Scientist: The target is a DUF424 family protein from a Candidatus Aenigmatarchaeota archaeon: MPVVLDMPSNKFWSKVVKTKFDVLVAICDENIVGKEIEIERGFKVVASERFYKEKLINEEEAIELMKEATIGNLLGENIVKLAIEKNIISPEGVILIGEIPHAQFVKI

The starting nanobody, numbered sequentially along its chain, is: QVQLVESGGGLVQAGGSLRLSCAASGFTSRLDIMAWFRRAPGKEREFVAYIFDFDGLTEYTDSVKGRFTISRDHAKNTVSLQMNSLRPEDTAVYYCAKSLGITPLAYAYWGQGTRVTVSA

Backbone model:
């Protein structure tokens, strides 16, 4: 097993919403929040700070949140790749918003 | 399967108010994100407001903040847009939309629109 010296860990903006029955986690790659995303010519949306930006977390924290949550909303290449690697979502459930991967999960 | 039908549009003088309503039929959930968009003559479709009933989060485009209020009655499967202090630049066809999944960034279902004309 090759030894890799401290690789930079991805960071993510996260927001956790708890209700009586659910824990929803919204996680977005750090570099996407607040930016315009053109999903069609002339039609732009913004990755809302109010929806995602509560706490900056690392990969280990993101994995724990996704495993504990009952509902997940994931936006960005890095968080979606991480969730696939950890078998939290399947690649077939990924869509593109513009060029940015998005996935969700709901655990019963 | 999901159908969205807007109503409440009309002609109103600047400074007036209108309340738009969107009736949803078919499957709906409090995990849905419901939104209003608008298209002014000669312009591209633009975001107006969304509501995520799950936690009560609302968000508005800057030009309508403080004047418009989005609300949802999940039991009646309706979403409303209260528009106060209307201006001529609010003239547009207003569309109700429902998200593709749990995101305010993608909408899969659209109504046919209701026309709002604000005269000077």
């Amino acid at each position: 097993m090759p030894v890799v010296l401290d690789m930079p860990s991805n960071k993510f903006w996260s927001k956790v919403v708890k209700t009586k029955f659910d824990v929803l986690v919204a996680i977005c790659d750090e570099n996407i929040v607040g930016k315009e995303i053109e999903i069609e010519r002339g039609f732009k949306v913004v990755a809302s700070e109010r929806f995602y930006k509560e706490k900056l977390i690392n990969e280990e924290e993101a994995i724990e949140l996704m495993k504990e949550a009952t509902i997940g909303n994931l936006l960005g290449e890095n968080i979606v790749k991480l969730a696939i690697e950890k078998n939290i979502i399947s690649p077939e459930g990924v869509i593109l918003i513009g060029e940015i991967p998005h996935a969700q999960f709901v655990k019963i | 399967q999901v159908q969205l039908v807007e109503s409440g549009g009309g002609l109103v003088q600047a400074g007036g108010s209108l309340r738009l309503s969107c009736a949803a039929s078919g499957f709906t959930s409090r995990l849905d994100i419901m939104a209003w968009f608008r298209r002014a003559p000669g312009k591209e479709r633009e975001f107006v407001a969304y509501i995520f009933d799950f936690d009560g989060l609302t968000e508005y485009t800057d030009s309508v903040k403080g004047r418009f209020t989005i609300s949802r009655d999940h039991a009646k499967n309706t979403v409303s847009l209260q528009m106060n202090s209307l201006r001529p630049e609010d003239t547009a066809v207003y569309y109700c939309a429902k998200s593709l999944g749990i995101t305010p960034l993608a909408y899969a279902y659209w109504g046919q629109g209701t026309r709002v004309t604000v005269s000077a």

Colleague: All the structures and outcomes we discuss are computed, not measured.

Scientist: What is the expected binding outcome of Glu59Ser in the binder?

Colleague: Probably diminished binding, so the starting design remains our template. Glu59, in CDR2, hydrogen-bonds to the target's Ser48. Serine may be too short to reach that partner, although the variant has no reliable pose to confirm it.

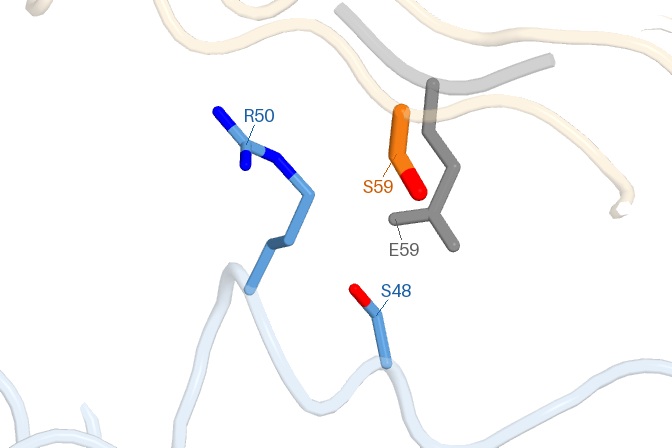
Glu59Ser beside Ser48 and Arg50, with the old side chain gray, the new one orange and target residues blue. In every panel, a dashed line is a polar contact in that particular model; the discussion ignores those that don't recur across predictions.

Scientist: Is binding diminished in the Asp55Phe + Leu57Ile design?

Colleague: Yes, it is predicted to be. In CDR2, Asp55 forms a salt bridge with target Lys15 and touches Val17. Phe55 gives up the bridge and spreads over the target patch that binder Phe54 occupies, and Phe54 loses Val17 and Leu24, so the rings may compete. Ile57 keeps target Phe51 but loses Arg50, while binder Ile33 loses Phe51. The template stays.

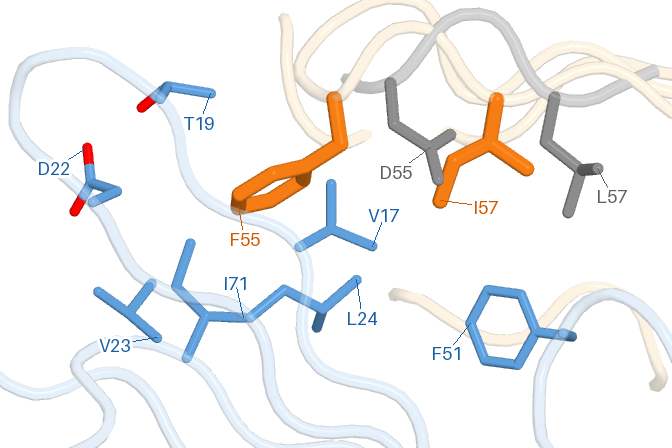
Asp55Phe + Leu57Ile with target residues including Val17, Leu24, Phe51 and Ile71.

Scientist: Does Arg30Ile + Pro104Met weaken or strengthen the binder's grip?

Colleague: It weakens the predicted grip greatly, and we keep neither edit. Arg30 in CDR1 only grazes target Thr19, while Pro104 in CDR3 rests against target Phe51. Losing proline's rigid ring could loosen the loop, but this design cannot be placed with confidence, and either edit may be responsible.

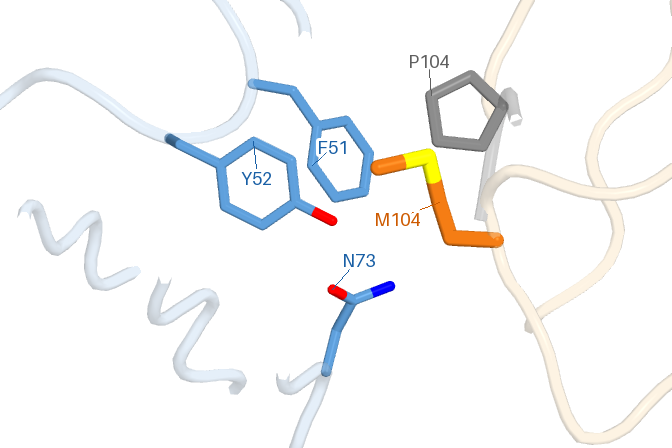
Pro104Met, laid onto the template's pose, near target Phe51, Tyr52 and Asn73.

Scientist: Is Leu100Phe + Thr103Phe worth pursuing for binding?

Colleague: No, it is expected to bind far worse. In the template's CDR3, Leu100 lies against target Ile95, and Thr103 against target His102. The aromatic rings may be more than this stretch of loop can accommodate, though no dependable pose emerges to show a clash.

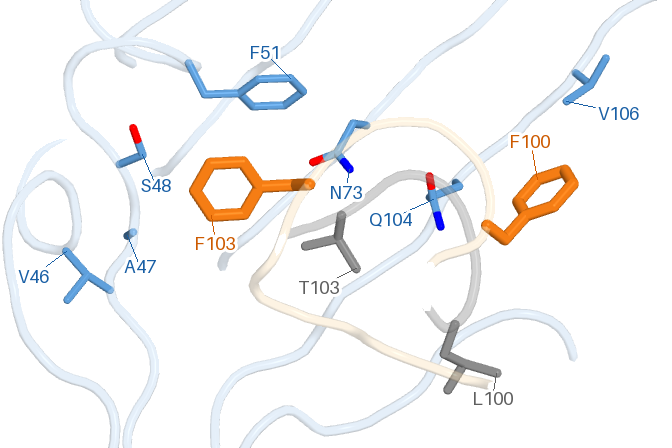
Leu100Phe + Thr103Phe with target residues including Phe51, Asn73, Gln104 and Val106.

Scientist: What should we expect from Ile33Trp + Tyr50Met?

Colleague: Weaker predicted binding, so the template is unchanged. Ile33 in CDR1 contacts target Phe51, and Tyr50 in CDR2 brushes target Ser48 and Phe51. Several binder side chains already gather around that ring, so tryptophan could crowd them. The new contacts are uncertain, however, and the loss of tyrosine could matter too.

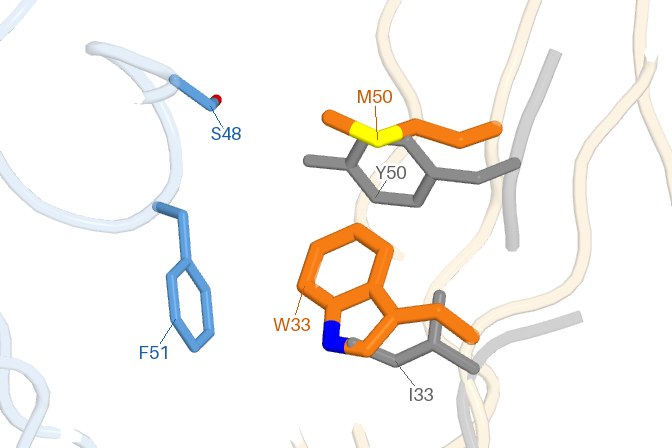
Ile33Trp + Tyr50Met beside target Ser48 and Phe51.

Scientist: Does Leu105Asn diminish binding?

Colleague: Yes, modelled binding falls, and leucine stays. Leu105 in CDR3 nestles among target Val45, Val46, Ala47, Leu75 and Ile97. Asparagine retains only Ile97 from that group. It adds a hydrogen bond to target Tyr52, and binder Tyr50 gains one to target Ser48, but these apparently do not repay the lost hydrophobic burial.

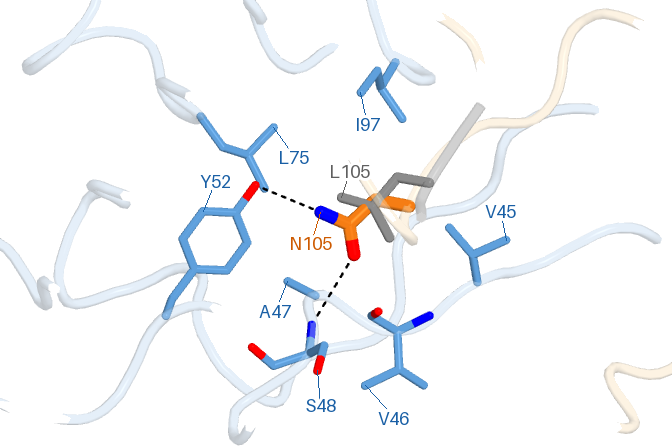
Leu105Asn among target Val45, Val46, Ala47, Tyr52, Leu75 and Ile97.

Scientist: Would Arg30Asn + Thr103Leu loosen or tighten the hold on the target?

Colleague: Loosen it sharply, by prediction, so both edits are dropped. They replace Arg30's glancing contact with target Thr19 and Thr103's contact with target His102, and no trustworthy arrangement results. Enlarging residue 103 again accompanies a large loss, which suggests limited room, but in both cases another edit comes with it.

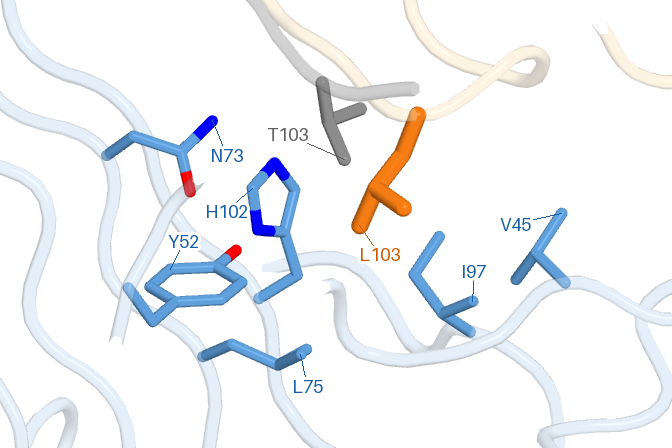
Thr103Leu with target residues including Asn73, Leu75, Ile97 and His102.

Scientist: Is the Ile33Phe + Pro104Phe design worth pursuing?

Colleague: Yes, it is predicted to bind better, and it becomes the template. Both positions keep their contact with target Phe51, and Phe104 also reaches Ala47, Ser48 and Tyr52. The binder's CDR3 contacts shift: Thr103 hydrogen-bonds to target His102, Leu105 trades Ala47 for His102, and Leu100 and Ala106 lose their packing against target Ile95 and Ile97, respectively. Extra aromatic packing around Phe51 may explain the gain, but neither edit can be credited alone.

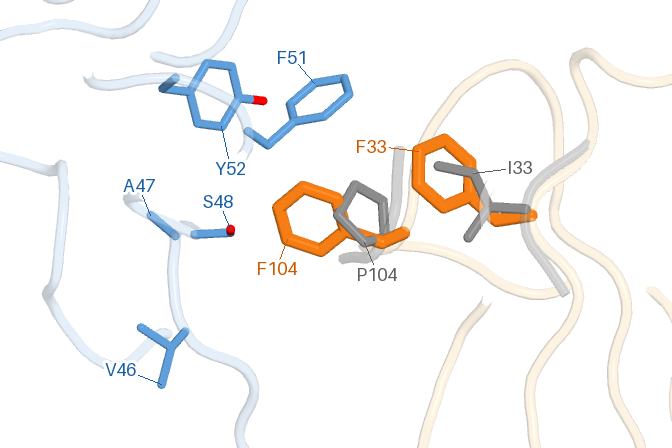
Ile33Phe + Pro104Phe with target Ala47, Ser48, Phe51 and Tyr52.

Scientist: What is the likely outcome of Phe54Leu + Gly101Tyr?

Colleague: Much poorer computed binding, so the template stands. Phe54 in CDR2 covers target Val17, Thr19, Asp22, Leu24 and Ile71, whereas leucine holds only Thr19. In CDR3, Tyr101 leans on target Gln104, which glycine scarcely reaches, and framework Glu44 gains a hydrogen bond to the backbone of target Gly42. Uncovering the patch beneath Phe54 plausibly outweighs these additions, though replacing a flexible glycine may also cost something.

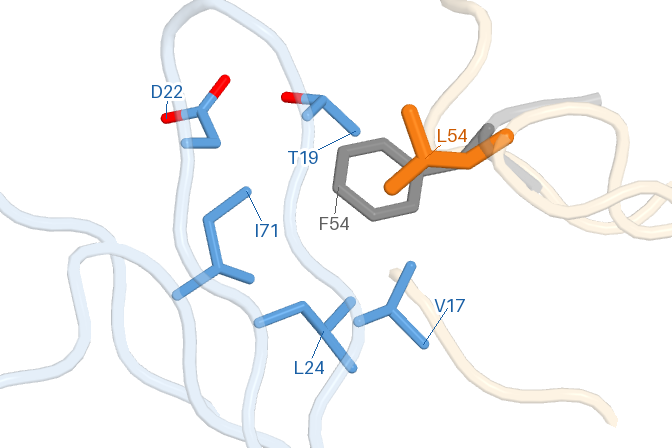
Phe54Leu against target Val17, Thr19, Asp22, Leu24 and Ile71.

Scientist: Is binding reduced with Phe52Tyr + Leu57Ile?

Colleague: Yes, severely in the prediction, and we discard the pair. In CDR2, Phe52 sits against target Leu24 and Phe51, and Leu57 against target Arg50 and Phe51. The variant's placement is unresolved. Even conservative edits can disturb a close fit: tyrosine may bury a hydroxyl without a partner, and isoleucine branches nearer the backbone than leucine does.

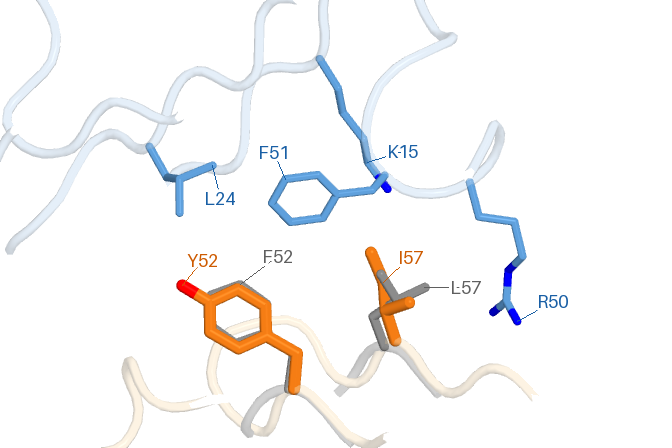
Phe52Tyr + Leu57Ile near target Lys15, Leu24, Arg50 and Phe51.

Scientist: Does Asp53Asn + Phe104Pro weaken or strengthen the grip?

Colleague: It strengthens the modelled grip, giving a new template that still carries Phe33. Residue 53 in CDR2 has no lasting target contact in either form. The restored Pro104 touches only target Phe51, and binder Thr103 and Leu105 lose their hold on target His102. Elsewhere, binder Arg30 gains a salt bridge to target Asp22, and binder Glu59 settles against target Ser48 and Arg50. Removing a charge or stiffening CDR3 might help the binder seat itself. Evidently the broader contacts of Phe104 are dispensable.

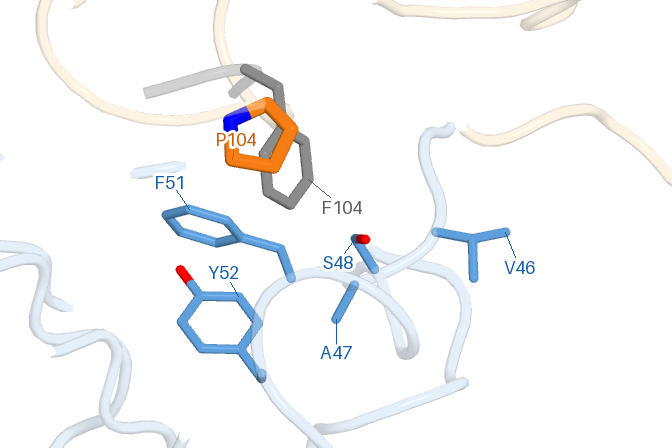
Phe104Pro with target Ala47, Ser48, Phe51 and Tyr52.

Scientist: Is Ala106Leu worth taking further?

Colleague: Yes, binding is expected to improve, and Leu106 joins the template. Alanine at this CDR3 position only just reaches target Ile97, while leucine fits against both Ile97 and Ile39. As a lone edit it earns the credit, probably because the longer aliphatic chain covers hydrophobic surface that a methyl group leaves open.

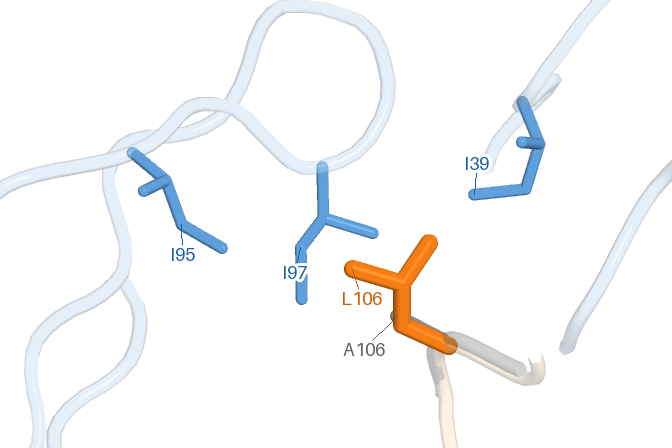
Ala106Leu beside target Ile39, Ile95 and Ile97.

Scientist: What binding outcome is expected for Phe33Ile + Asp55Asn?

Colleague: A large predicted drop, so Phe33 and Asp55 remain. Ile33 still meets target Phe51, but Asn55 hardly reaches target Val17, which aspartate rests against. Binder Glu59 also loses its packing with target Ser48, and binder Leu105 with target Ala47. The smaller side chain at 33, the missing charge at 55, or both may unsettle the wider interface.

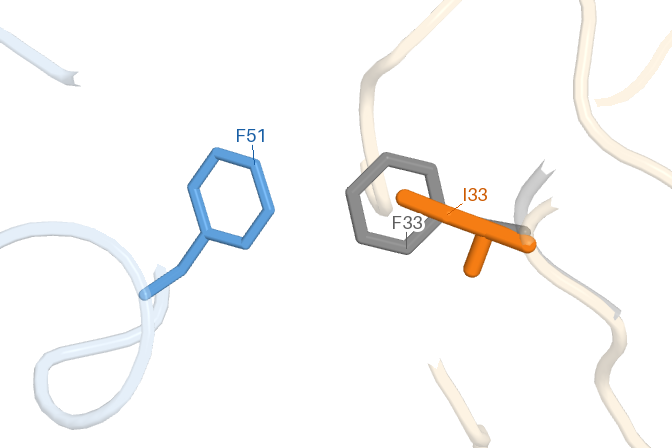
Phe33Ile next to target Phe51.

Scientist: Is binding diminished by Phe54Pro + Leu105Gly?

Colleague: Yes, predicted binding falls steeply, and the template is retained. The edits remove the ring covering the target's Val17 and Leu24 patch, along with the leucine lodged among target Val45, Ala47, Leu75 and Ile97. No convincing complex is found. Stripping both hydrophobic anchors is a likely cause, and proline and glycine could also alter the loops' shapes.

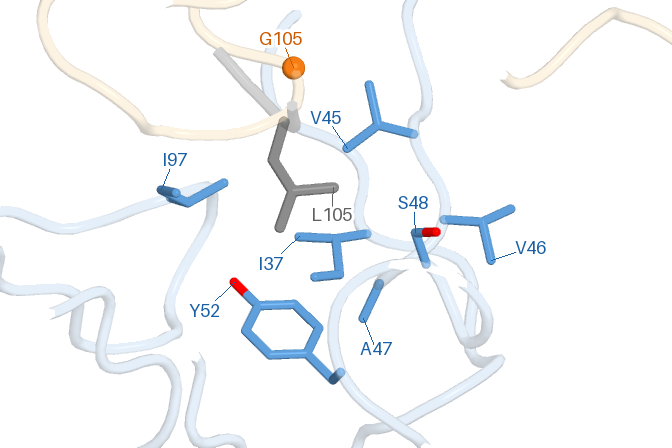
Leu105Gly with target residues including Ile37, Val45, Ala47 and Ile97.

Scientist: Does Thr103Arg make the grip weaker or stronger?

Colleague: Far weaker, as computed, so threonine stays. In this template Thr103 only skims target Asn73, Ile97 and His102, while arginine presses against Ile95, His102 and Gln104. Those fuller contacts do not explain the loss. Bulk may be the difficulty, which would fit the phenylalanine and leucine designs too, and partly burying a charge could add to it.

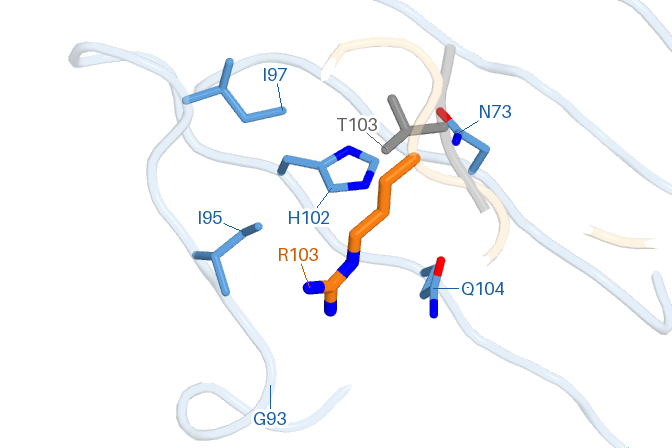
Thr103Arg near target Asn73, Ile95, Ile97, His102 and Gln104.

Scientist: Does Leu100Arg + Ala108Gly merit pursuing?

Colleague: Yes, it is modelled to bind better and becomes the template. Neither CDR3 position makes a persistent target contact before or after, so the contacts offer no explanation. Arginine may suit an exposed site better than leucine, or glycine may let the loop relax, but both ideas are conjecture.

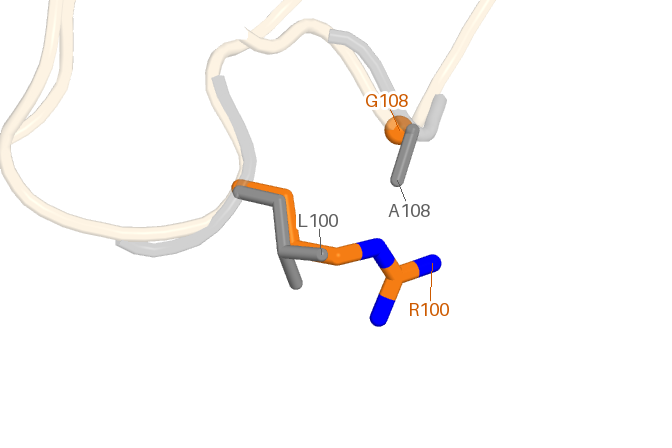
Leu100Arg + Ala108Gly, with no target residue close enough to be drawn.

Scientist: What is the expected effect of Asp55Phe + Gly101Leu?

Colleague: Greatly diminished binding is predicted, so neither is carried forward. Phe55 extends from target Val17 onto Thr19, Asp22 and Leu24, and Leu101 makes firmer contact with target Gln104 than glycine does. Yet the binder loses Arg30's salt bridge to Asp22, Leu31's contact with Ile71 and Tyr50's hydrogen bond to Ser48. As in the earlier Phe55 design, added bulk seems to win local contacts at the expense of established ones.

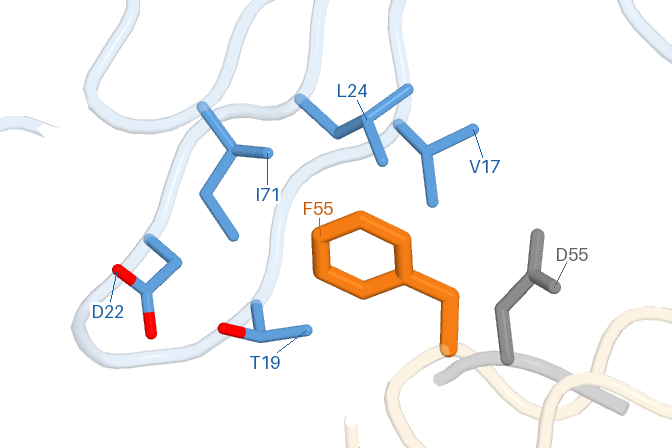
Asp55Phe with target Val17, Thr19, Asp22, Leu24 and Ile71.

Scientist: Is binding lower in the Phe33Tyr + Phe54Glu design?

Colleague: Yes, it is predicted to be much lower, and the template holds. Phe33 contacts target Phe51, and Phe54 covers the largely hydrophobic patch that includes target Asp22. Glutamate would bring a negative charge near that aspartate, while tyrosine would add a hydroxyl near Phe51. Either could be unfavorable, but the variant's pose is too uncertain to tell.

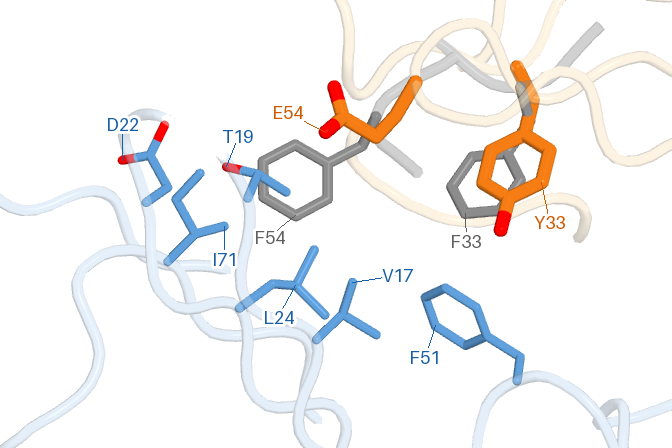
Phe33Tyr + Phe54Glu with target Val17, Asp22, Leu24, Phe51 and Ile71.

Scientist: Which design is best overall?

Colleague: The one carrying Ile33Phe + Asp53Asn + Leu100Arg + Ala106Leu + Ala108Gly. It is predicted to bind far better than the start, with a confidently modelled interface. Its sequence is: QVQLVESGGGLVQAGGSLRLSCAASGFTSRLDFMAWFRRAPGKEREFVAYIFNFDGLTEYTDSVKGRFTISRDHAKNTVSLQMNSLRPEDTAVYYCAKSRGITPLLYGYWGQGTRVTVSA

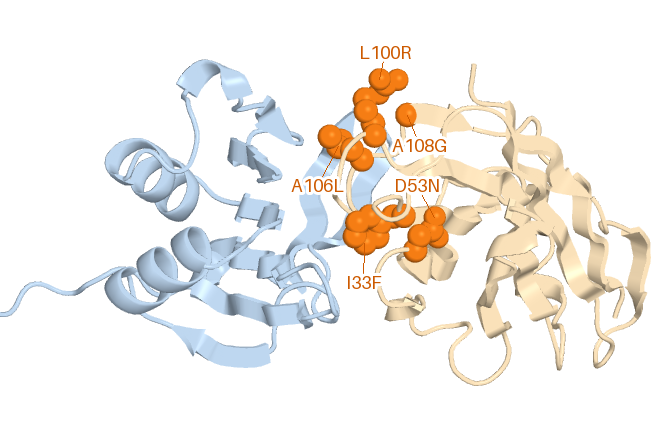
The final complex, with the target pale blue, the binder pale orange and side chains that differ from the start as orange spheres.

Scientist: What does this target want from a binder?

Colleague: The predictions favor well-fitted hydrophobic side chains. Binder Phe54 covers the target patch around Val17, Leu24 and Ile71. Binder Phe33, Phe52, Leu57 and Pro104 surround target Phe51. Leucines at binder positions 105 and 106 cover the aliphatic surface around target Ile97, and each is supported by a single-edit comparison. Framework Phe37, Arg45 and Trp110 meet target Phe43, and binder Ile102 makes backbone hydrogen bonds with target Asn73 and Gln104, though no edit tests these.

Polar partners complete the modelled interface: binder Glu59 and Tyr50 hydrogen-bond to target Ser48, and binder Arg30 pairs with target Asp22. The predictions disfavor shortening Glu59, making residue 105 polar or putting arginine at 103. Designs that lose the ring at 54, replace Asp55 or enlarge Gly101 also fare worse, although that evidence comes from paired edits. Extra bulk is favored where it reaches open hydrophobic surface, as at 106, and is best avoided where it displaces contacts the binder already makes.